Researcher: The target is a histidine phosphatase from Alphaproteobacteria: MDRLILLRHGKAEADSDSGEDFDRRLAPRGIRESAEMAAQLADMGFRPDVALVSPAARTRGTWESAGPAFPGAETRLDDQLYHADSGTIRRAAQAAGQSCATVMVVGHNPGLQELTIQLLIEGSAPASLVARAQRHFPPAAAAVFLFDSNGRPHFDGLFFPER

The starting nanobody, numbered sequentially along its chain, is: QVQLVESGGGLVQPGGSLRLSCAASGFTFSSYLMIWVRQAPGKGPEWIAYIYKGKPGYRDDSTKGRFTISRDNAKNTLYLQMTSLKPEDTALYYCARDGWDPEDADYRGPGTQVTVSS

Modelled complex:
Amino acid sequence: MDRLILLRHGKAEADSDSGEDFDRRLAPRGIRESAEMAAQLADMGFRPDVALVSPAARTRGTWESAGPAFPGAETRLDDQLYHADSGTIRRAAQAAGQSCATVMVVGHNPGLQELTIQLLIEGSAPASLVARAQRHFPPAAAAVFLFDSNGRPHFDGLFFPER
Amino acid sequence: QVQLVESGGGLVQPGGSLRLSCAASGFTFSSYLMIWVRQAPGKGPEWIAYIYKGKPGYRDDSTKGRFTISRDNAKNTLYLQMTSLKPEDTALYYCARDGWDPEDADYRGPGTQVTVSS
Repeated sequence: MDRLILLRHGKAEADSDSGEDFDRRLAPRGIRESAEMAAQLADMGFRPDVALVSPAARTRGTWESAGPAFPGAETRLDDQLYHADSGTIRRAAQAAGQSCATVMVVGHNPGLQELTIQLLIEGSAPASLVARAQRHFPPAAAAVFLFDSNGRPHFDGLFFPER
Repeated sequence: QVQLVESGGGLVQPGGSLRLSCAASGFTFSSYLMIWVRQAPGKGPEWIAYIYKGKPGYRDDSTKGRFTISRDNAKNTLYLQMTSLKPEDTALYYCARDGWDPEDADYRGPGTQVTVSS
């Protein structure tokens, strides 16, 4: 795996018709911000070969809004990513990255934010950048990391949606 | 209507222990990831621990091993067991559910104050 793109799902409705968290869909803001974030990532050349997507309604909806910017990407729904911790997210990405160069994960906080912070610290990112990621990682935020031949992460971008 | 209400805070000496509770109502508690967050005077909010389906996660090493998150889905209650408390643990502690954003979120409790001083 040469590059990892971590994408938090867009803003979701507070409730679902079923009352279950799994079924909460994107709000209109979440649809817009997901598409805008994907367009920005594509313009910068941050394009996945494979997207690992949590099967929750909001993460699937995020990828439906984002996916048109990435027409060459393979989509993989992965049940392990629903409310996954940072270690589970990293292992899933590394496994997918054995067969492709660029992996995107469409997932949830706090696991996604925690993995972002861990990778920044491992890569010796500036303390101000670590603090920025610690303060918040909002819906539709994206973090991009490059991995060298030793598997060491290097920060490549942190993107927040415009409100 | 979603409600989260914290209790169990108070004044405690360094080295002491407290157990915080968060009573939840108005949603399917068992289906949500739940989070403990603290805010010290003059600082931004800091999430501490989360739990989903009995699987906990902890944010930073300064609280790891001293704080334990748990939940009782039958009672719709989230817990934070704190031990070996230090003055730097002084903060307002509140619970939140997934879908909470500190900048925009409305699904948090009002919090319970923890003060650690001699």

Modeller: All structures and binding outcomes here are predictions, with no experimental measurements behind them.

Researcher: What happens with Y32R in the binder's CDR1, plus K55N and R59H in CDR2?

Modeller: Predicted affinity falls. In the starting design, our baseline, Y32 rests against target D21 and R24, K55 forms a salt bridge with target D85, and R59 hydrogen-bonds to the backbone of target Q134. The variant cannot be placed reliably, so its contacts are unknown, and no single substitution can be blamed.

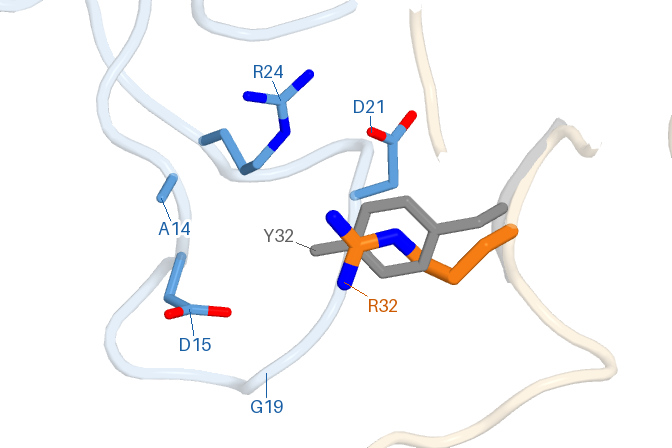
Y32R near target D21 and R24, with the old side chain gray, the new one orange and target residues blue. Here and below, any dashes link polar atoms that lie close in one sampled model; the text goes by what most predictions agree on, which may be fewer bonds.

Researcher: And Y32R alone?

Modeller: It is also predicted to weaken binding, again with no dependable pose. Arginine could in principle pair with target D21, but it replaces an aromatic ring with a positive charge beside target R24. Lost packing and repulsion are both plausible costs.

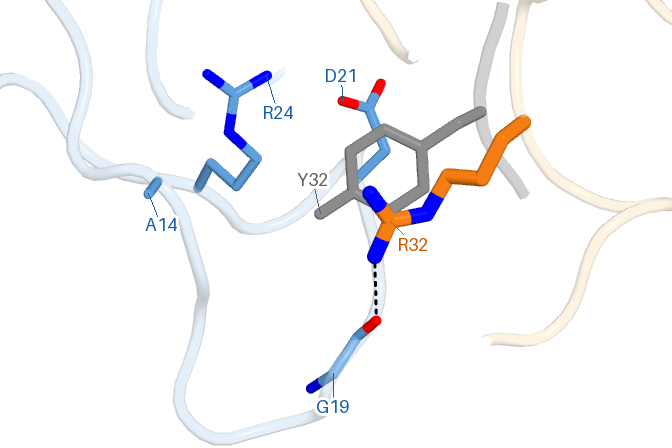
Y32R with target A14, G19, D21 and R24.

Researcher: What about W100S and E103R in CDR3?

Modeller: The pair is predicted to be deleterious. In the baseline, W100 has no persistent target contact, while E103 lies against target H136. The variant's placement is uncertain. Reversing the charge may hurt, or the large tryptophan may support the loop's shape.

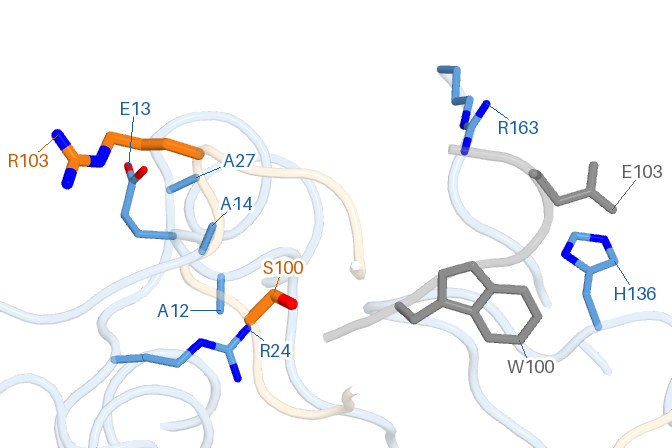
W100S and E103R laid onto the baseline pose, with target R24, H136 and R163.

Researcher: How does Y50F in CDR2 fare with D101V in CDR3?

Modeller: This variant is predicted to bind worse. Y50 sits against target P110, and D101 only grazes target P138 and P139. The substitutions remove a hydroxyl and a negative charge, but without a trustworthy new pose, the contacts cannot say which matters.

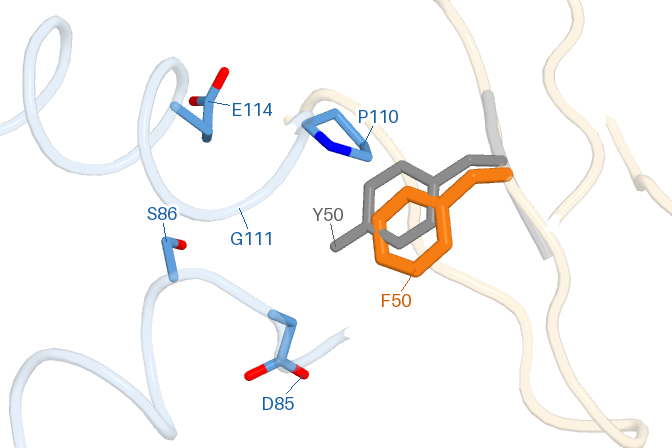
Y50F near target P110, G111 and E114.

Researcher: Suppose Y32N comes with R97Y and Y107I in CDR3?

Modeller: Predicted affinity drops, so the starting design remains the baseline. Asparagine removes the ring beside target D21 and R24, and isoleucine replaces the one against target A14. R97 hydrogen-bonds to that alanine's backbone and forms a salt bridge with target D15, a charge pairing tyrosine cannot reproduce. Any of these could contribute, as no clear binding pose emerges.

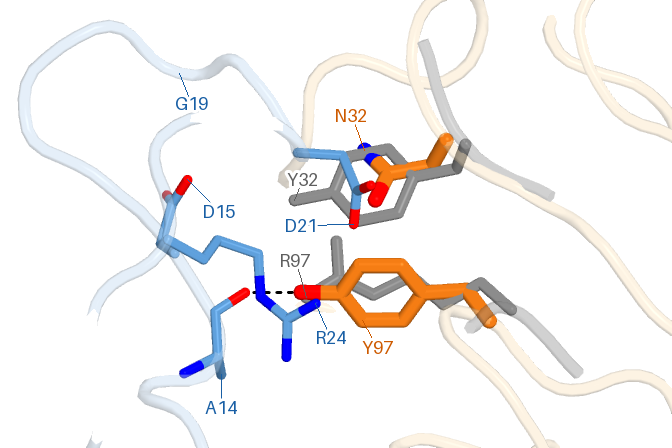
Y32N and R97Y with target A14, D15, D21 and R24.

Researcher: What do T28N in CDR1 and R97M do together?

Modeller: They are predicted to strengthen binding, and this variant becomes the baseline. T28 only brushed target G19 and E20, whereas N28 settles against G19 and hydrogen-bonds to E20, a role that suits its amide. M97 gives up arginine's bonds to target A14 and D15 and makes only faint contact, but also removes a positive charge near target R24.

Elsewhere, binder V2 and Y32 gain contacts with target A14, and binder S31 with target E20. The salt bridges from binder K55 to target D85 and binder D98 to target R24 disappear, as does binder L33's contact with target P110. Neither substitution can take the credit alone.

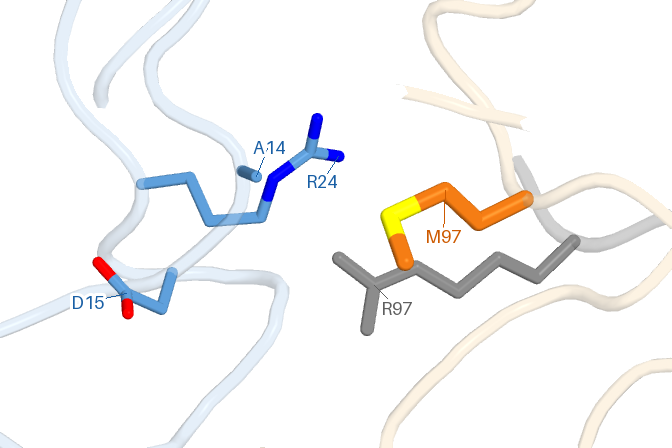
R97M with target A14, D15 and R24.

Researcher: What about Y32D with the CDR3 substitutions D98E and D101G?

Modeller: Predicted affinity falls sharply. In the baseline, Y32 contacts target A14, D21 and R24. D98 forms a salt bridge with target R58, hydrogen-bonds to target R24 and H108, and lies against target H83. D101 pairs with target R29 and R163. The variant has no reliable pose, but losing a ring, lengthening one acid and deleting another probably disrupts the fit to this arginine-rich surface.

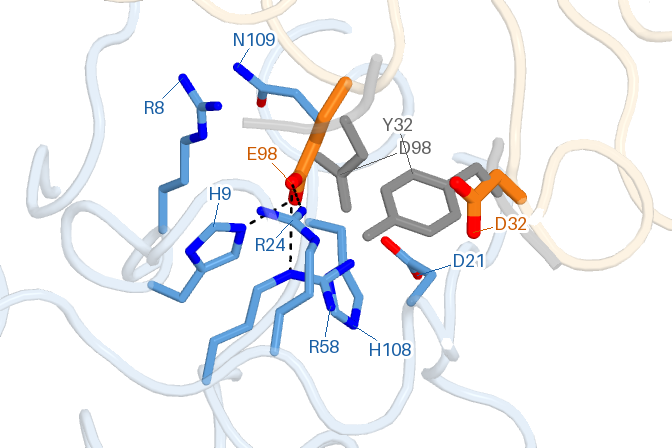
D98E and Y32D with target D21, R24, R58 and H108.

Researcher: And R59K with G99E in CDR3?

Modeller: That combination is predicted to bind worse. G99 had only glancing contacts, while E99 forms salt bridges with target R8 and R58 and a hydrogen bond to target H9. However, neighboring binder D98 loses its hydrogen bonds to target R24 and H108, though it regains the R24 salt bridge. K59 loses arginine's light contact with target E114 and Q134. Burying another acid may cost more than its bridges repay, but R59K could also be responsible.

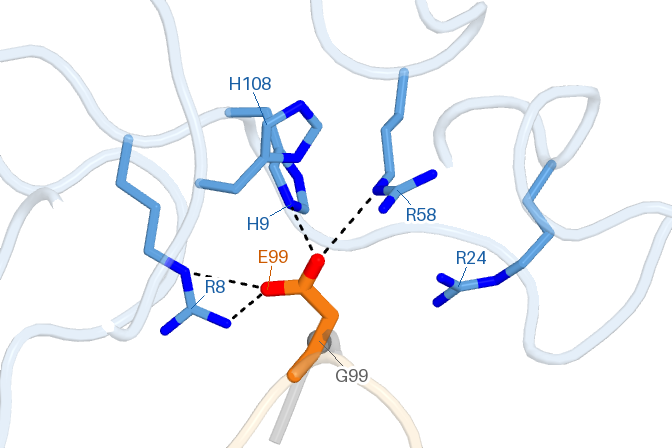
G99E with target R8, H9 and R58.

Researcher: How about N28H in CDR1 and P102H in CDR3?

Modeller: Together they are predicted to be neutral, and neither is kept. H28 preserves the hydrogen bond to target E20 and adds a backbone one with target G19. H102 lies against target H136, as proline did, and also hydrogen-bonds to it. The added bonds may do little more than replace bonds to water.

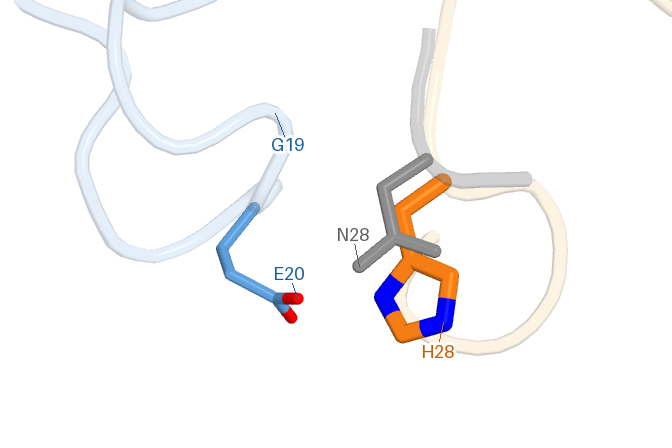
N28H beside target G19 and E20.

Researcher: What does Y52H in CDR2 do?

Modeller: Predicted affinity rises, and H52 joins the baseline. Both rings lie against target Y82 and H83, so the local contacts do not explain the gain. The smaller ring may let the binder seat differently: binder I35 now meets target P110, binder V2 leaves target A14, and binder D98 trades its hydrogen bonds to target R24 and H108 for a salt bridge with R24.

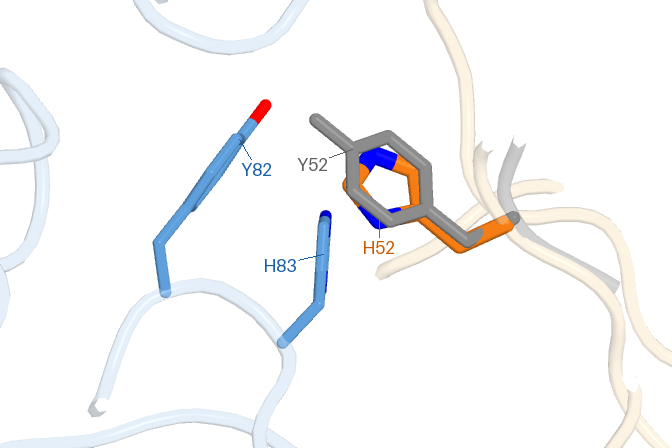
Y52H beside target Y82 and H83.

Researcher: And D98L?

Modeller: It is predicted to be deleterious. Leucine makes contact with target A14 and R24 and removes a negative charge near target D21, but sacrifices aspartate's salt bridges to target R24 and R58 and its contact with target H83. Pairing with the arginines appears to outweigh the nearby repulsion, and D98 stays.

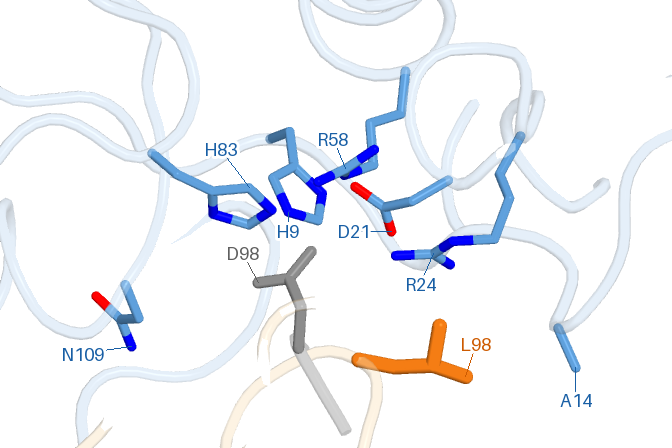
D98L with target D21, R24, R58 and H83.

Researcher: What happens with Y32F?

Modeller: Predicted affinity is about unchanged, so the baseline keeps tyrosine. Phenylalanine loses the hydrogen bond to the backbone of target A14 but still rests against target D21 and R24. Alongside Y32R, this suggests that the ring matters more than its hydroxyl.

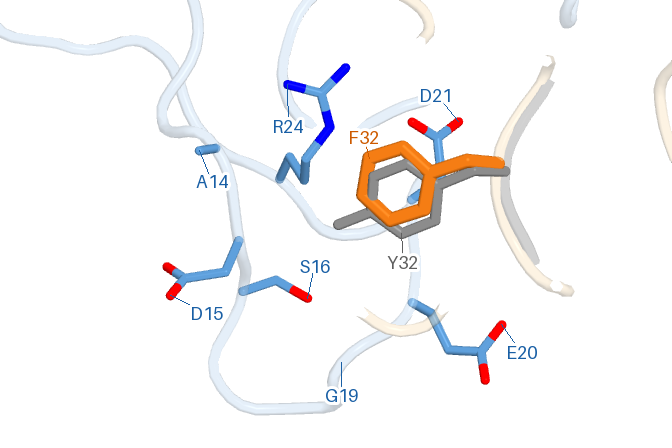
Y32F with target A14, D21 and R24.

Researcher: How does L33Y in CDR1 do with Y50S and Y107R?

Modeller: The variant is predicted to bind far worse. Y33 keeps leucine's contact with target H83 and reaches target P110, but the small S50 loses that proline, as does binder I35. R107 still touches target A14, yet loses tyrosine's hydrogen bond to its backbone and brings positive charge near target K11 and R24. Poorer packing and repulsion probably contribute, though their shares cannot be separated.

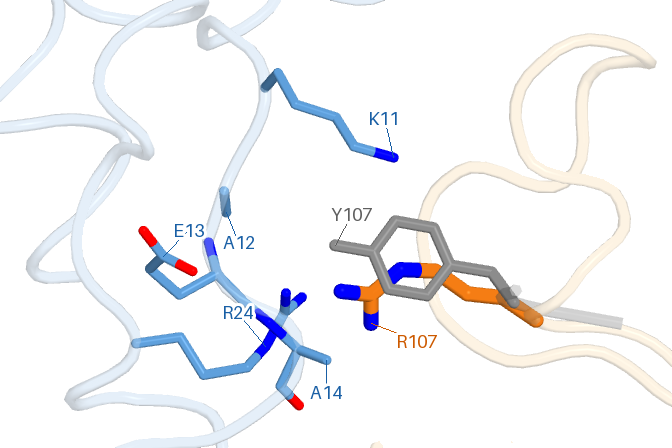
Y107R near target K11, A14 and R24.

Researcher: What about Y32F combined with G57S in CDR2 and M97R?

Modeller: These are predicted to be beneficial as a set, and all three enter the baseline. F32 again keeps its packing without the hydrogen bond. S57 lightly touches target D85, where glycine had no lasting contact. R97 recovers its hydrogen bond to the backbone of target A14, despite sitting near target R24. Binder D101 also gains a hydrogen bond to the backbone of target F137, and binder D104 meets target P139.

Since Y32F alone was neutral, the gain may come from the other substitutions or from the combination. Arginine's return also cautions against crediting the earlier improvement to R97M.

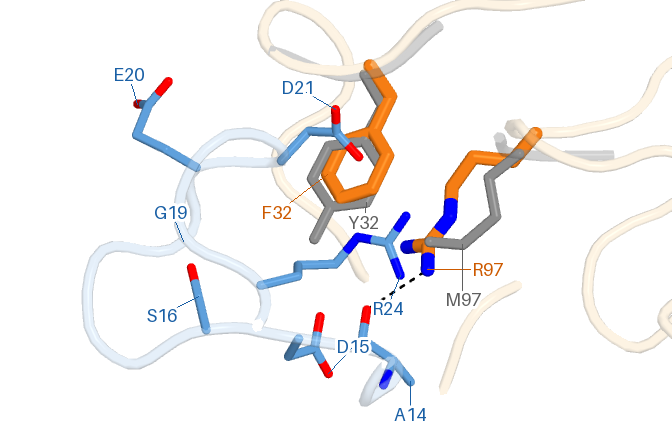
Y32F and M97R with target A14, D15, D21 and R24.

Researcher: And H52Y on this baseline?

Modeller: The reversal is predicted to weaken binding. Tyrosine contacts target Y82 and H83 just as histidine does, but binder R59 loses a salt bridge with target E114. Histidine is thus favored in both backgrounds, perhaps through its effect on the surrounding interface.

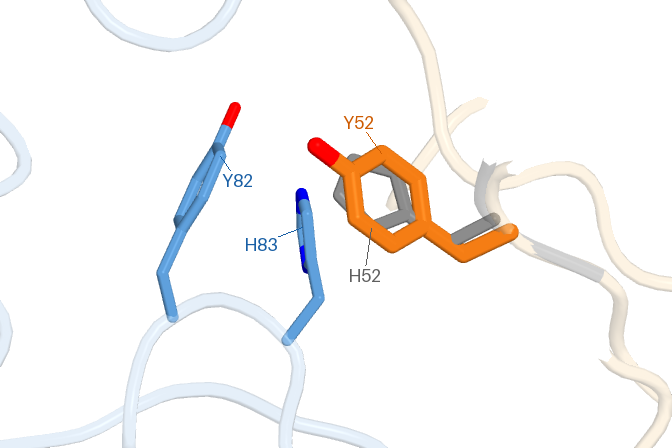
H52Y beside target Y82 and H83.

Researcher: Which design is best overall?

Modeller: The one carrying T28N, Y32F, Y52H and G57S, with the original R97 restored. It is predicted to bind far better than the start, with moderate confidence in its modelled interface. Its sequence is: QVQLVESGGGLVQPGGSLRLSCAASGFNFSSFLMIWVRQAPGKGPEWIAYIHKGKPSYRDDSTKGRFTISRDNAKNTLYLQMTSLKPEDTALYYCARDGWDPEDADYRGPGTQVTVSS

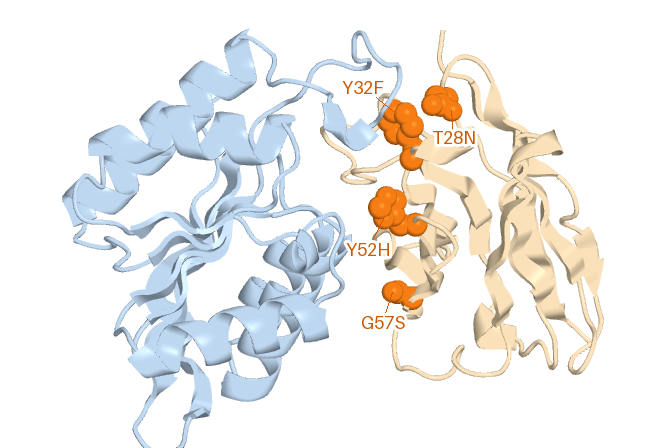
The whole final complex, with the target pale blue, the binder pale orange and side chains that differ from the start as orange spheres.

Researcher: What does this target want from a binder?

Modeller: The predictions favor an acidic CDR3 facing the target's basic residues. The clearest case is binder D98, paired with target R24 and R58. In the final model, binder E103 also pairs with target R163, D104 with target K11 and R29, and D106 with target K11.

They also favor an aromatic ring at binder position 32, against target D21 and R24, and histidine over tyrosine at 52, against target Y82 and H83. Binder L33, I35, Y50 and W100 supply hydrophobic packing around target P110. Hydrogen bonds from N28 to target E20 and from R97 to target A14 accompany predicted gains, as does S57, but only in combined variants.

The predictions argue against arginine at binder position 32 and leucine at 98. Less directly, they discourage positive charge at 103 or 107, shrinking the rings at 50 or 100, removing the acid at 101, and adding one at 99, even though it forms new salt bridges.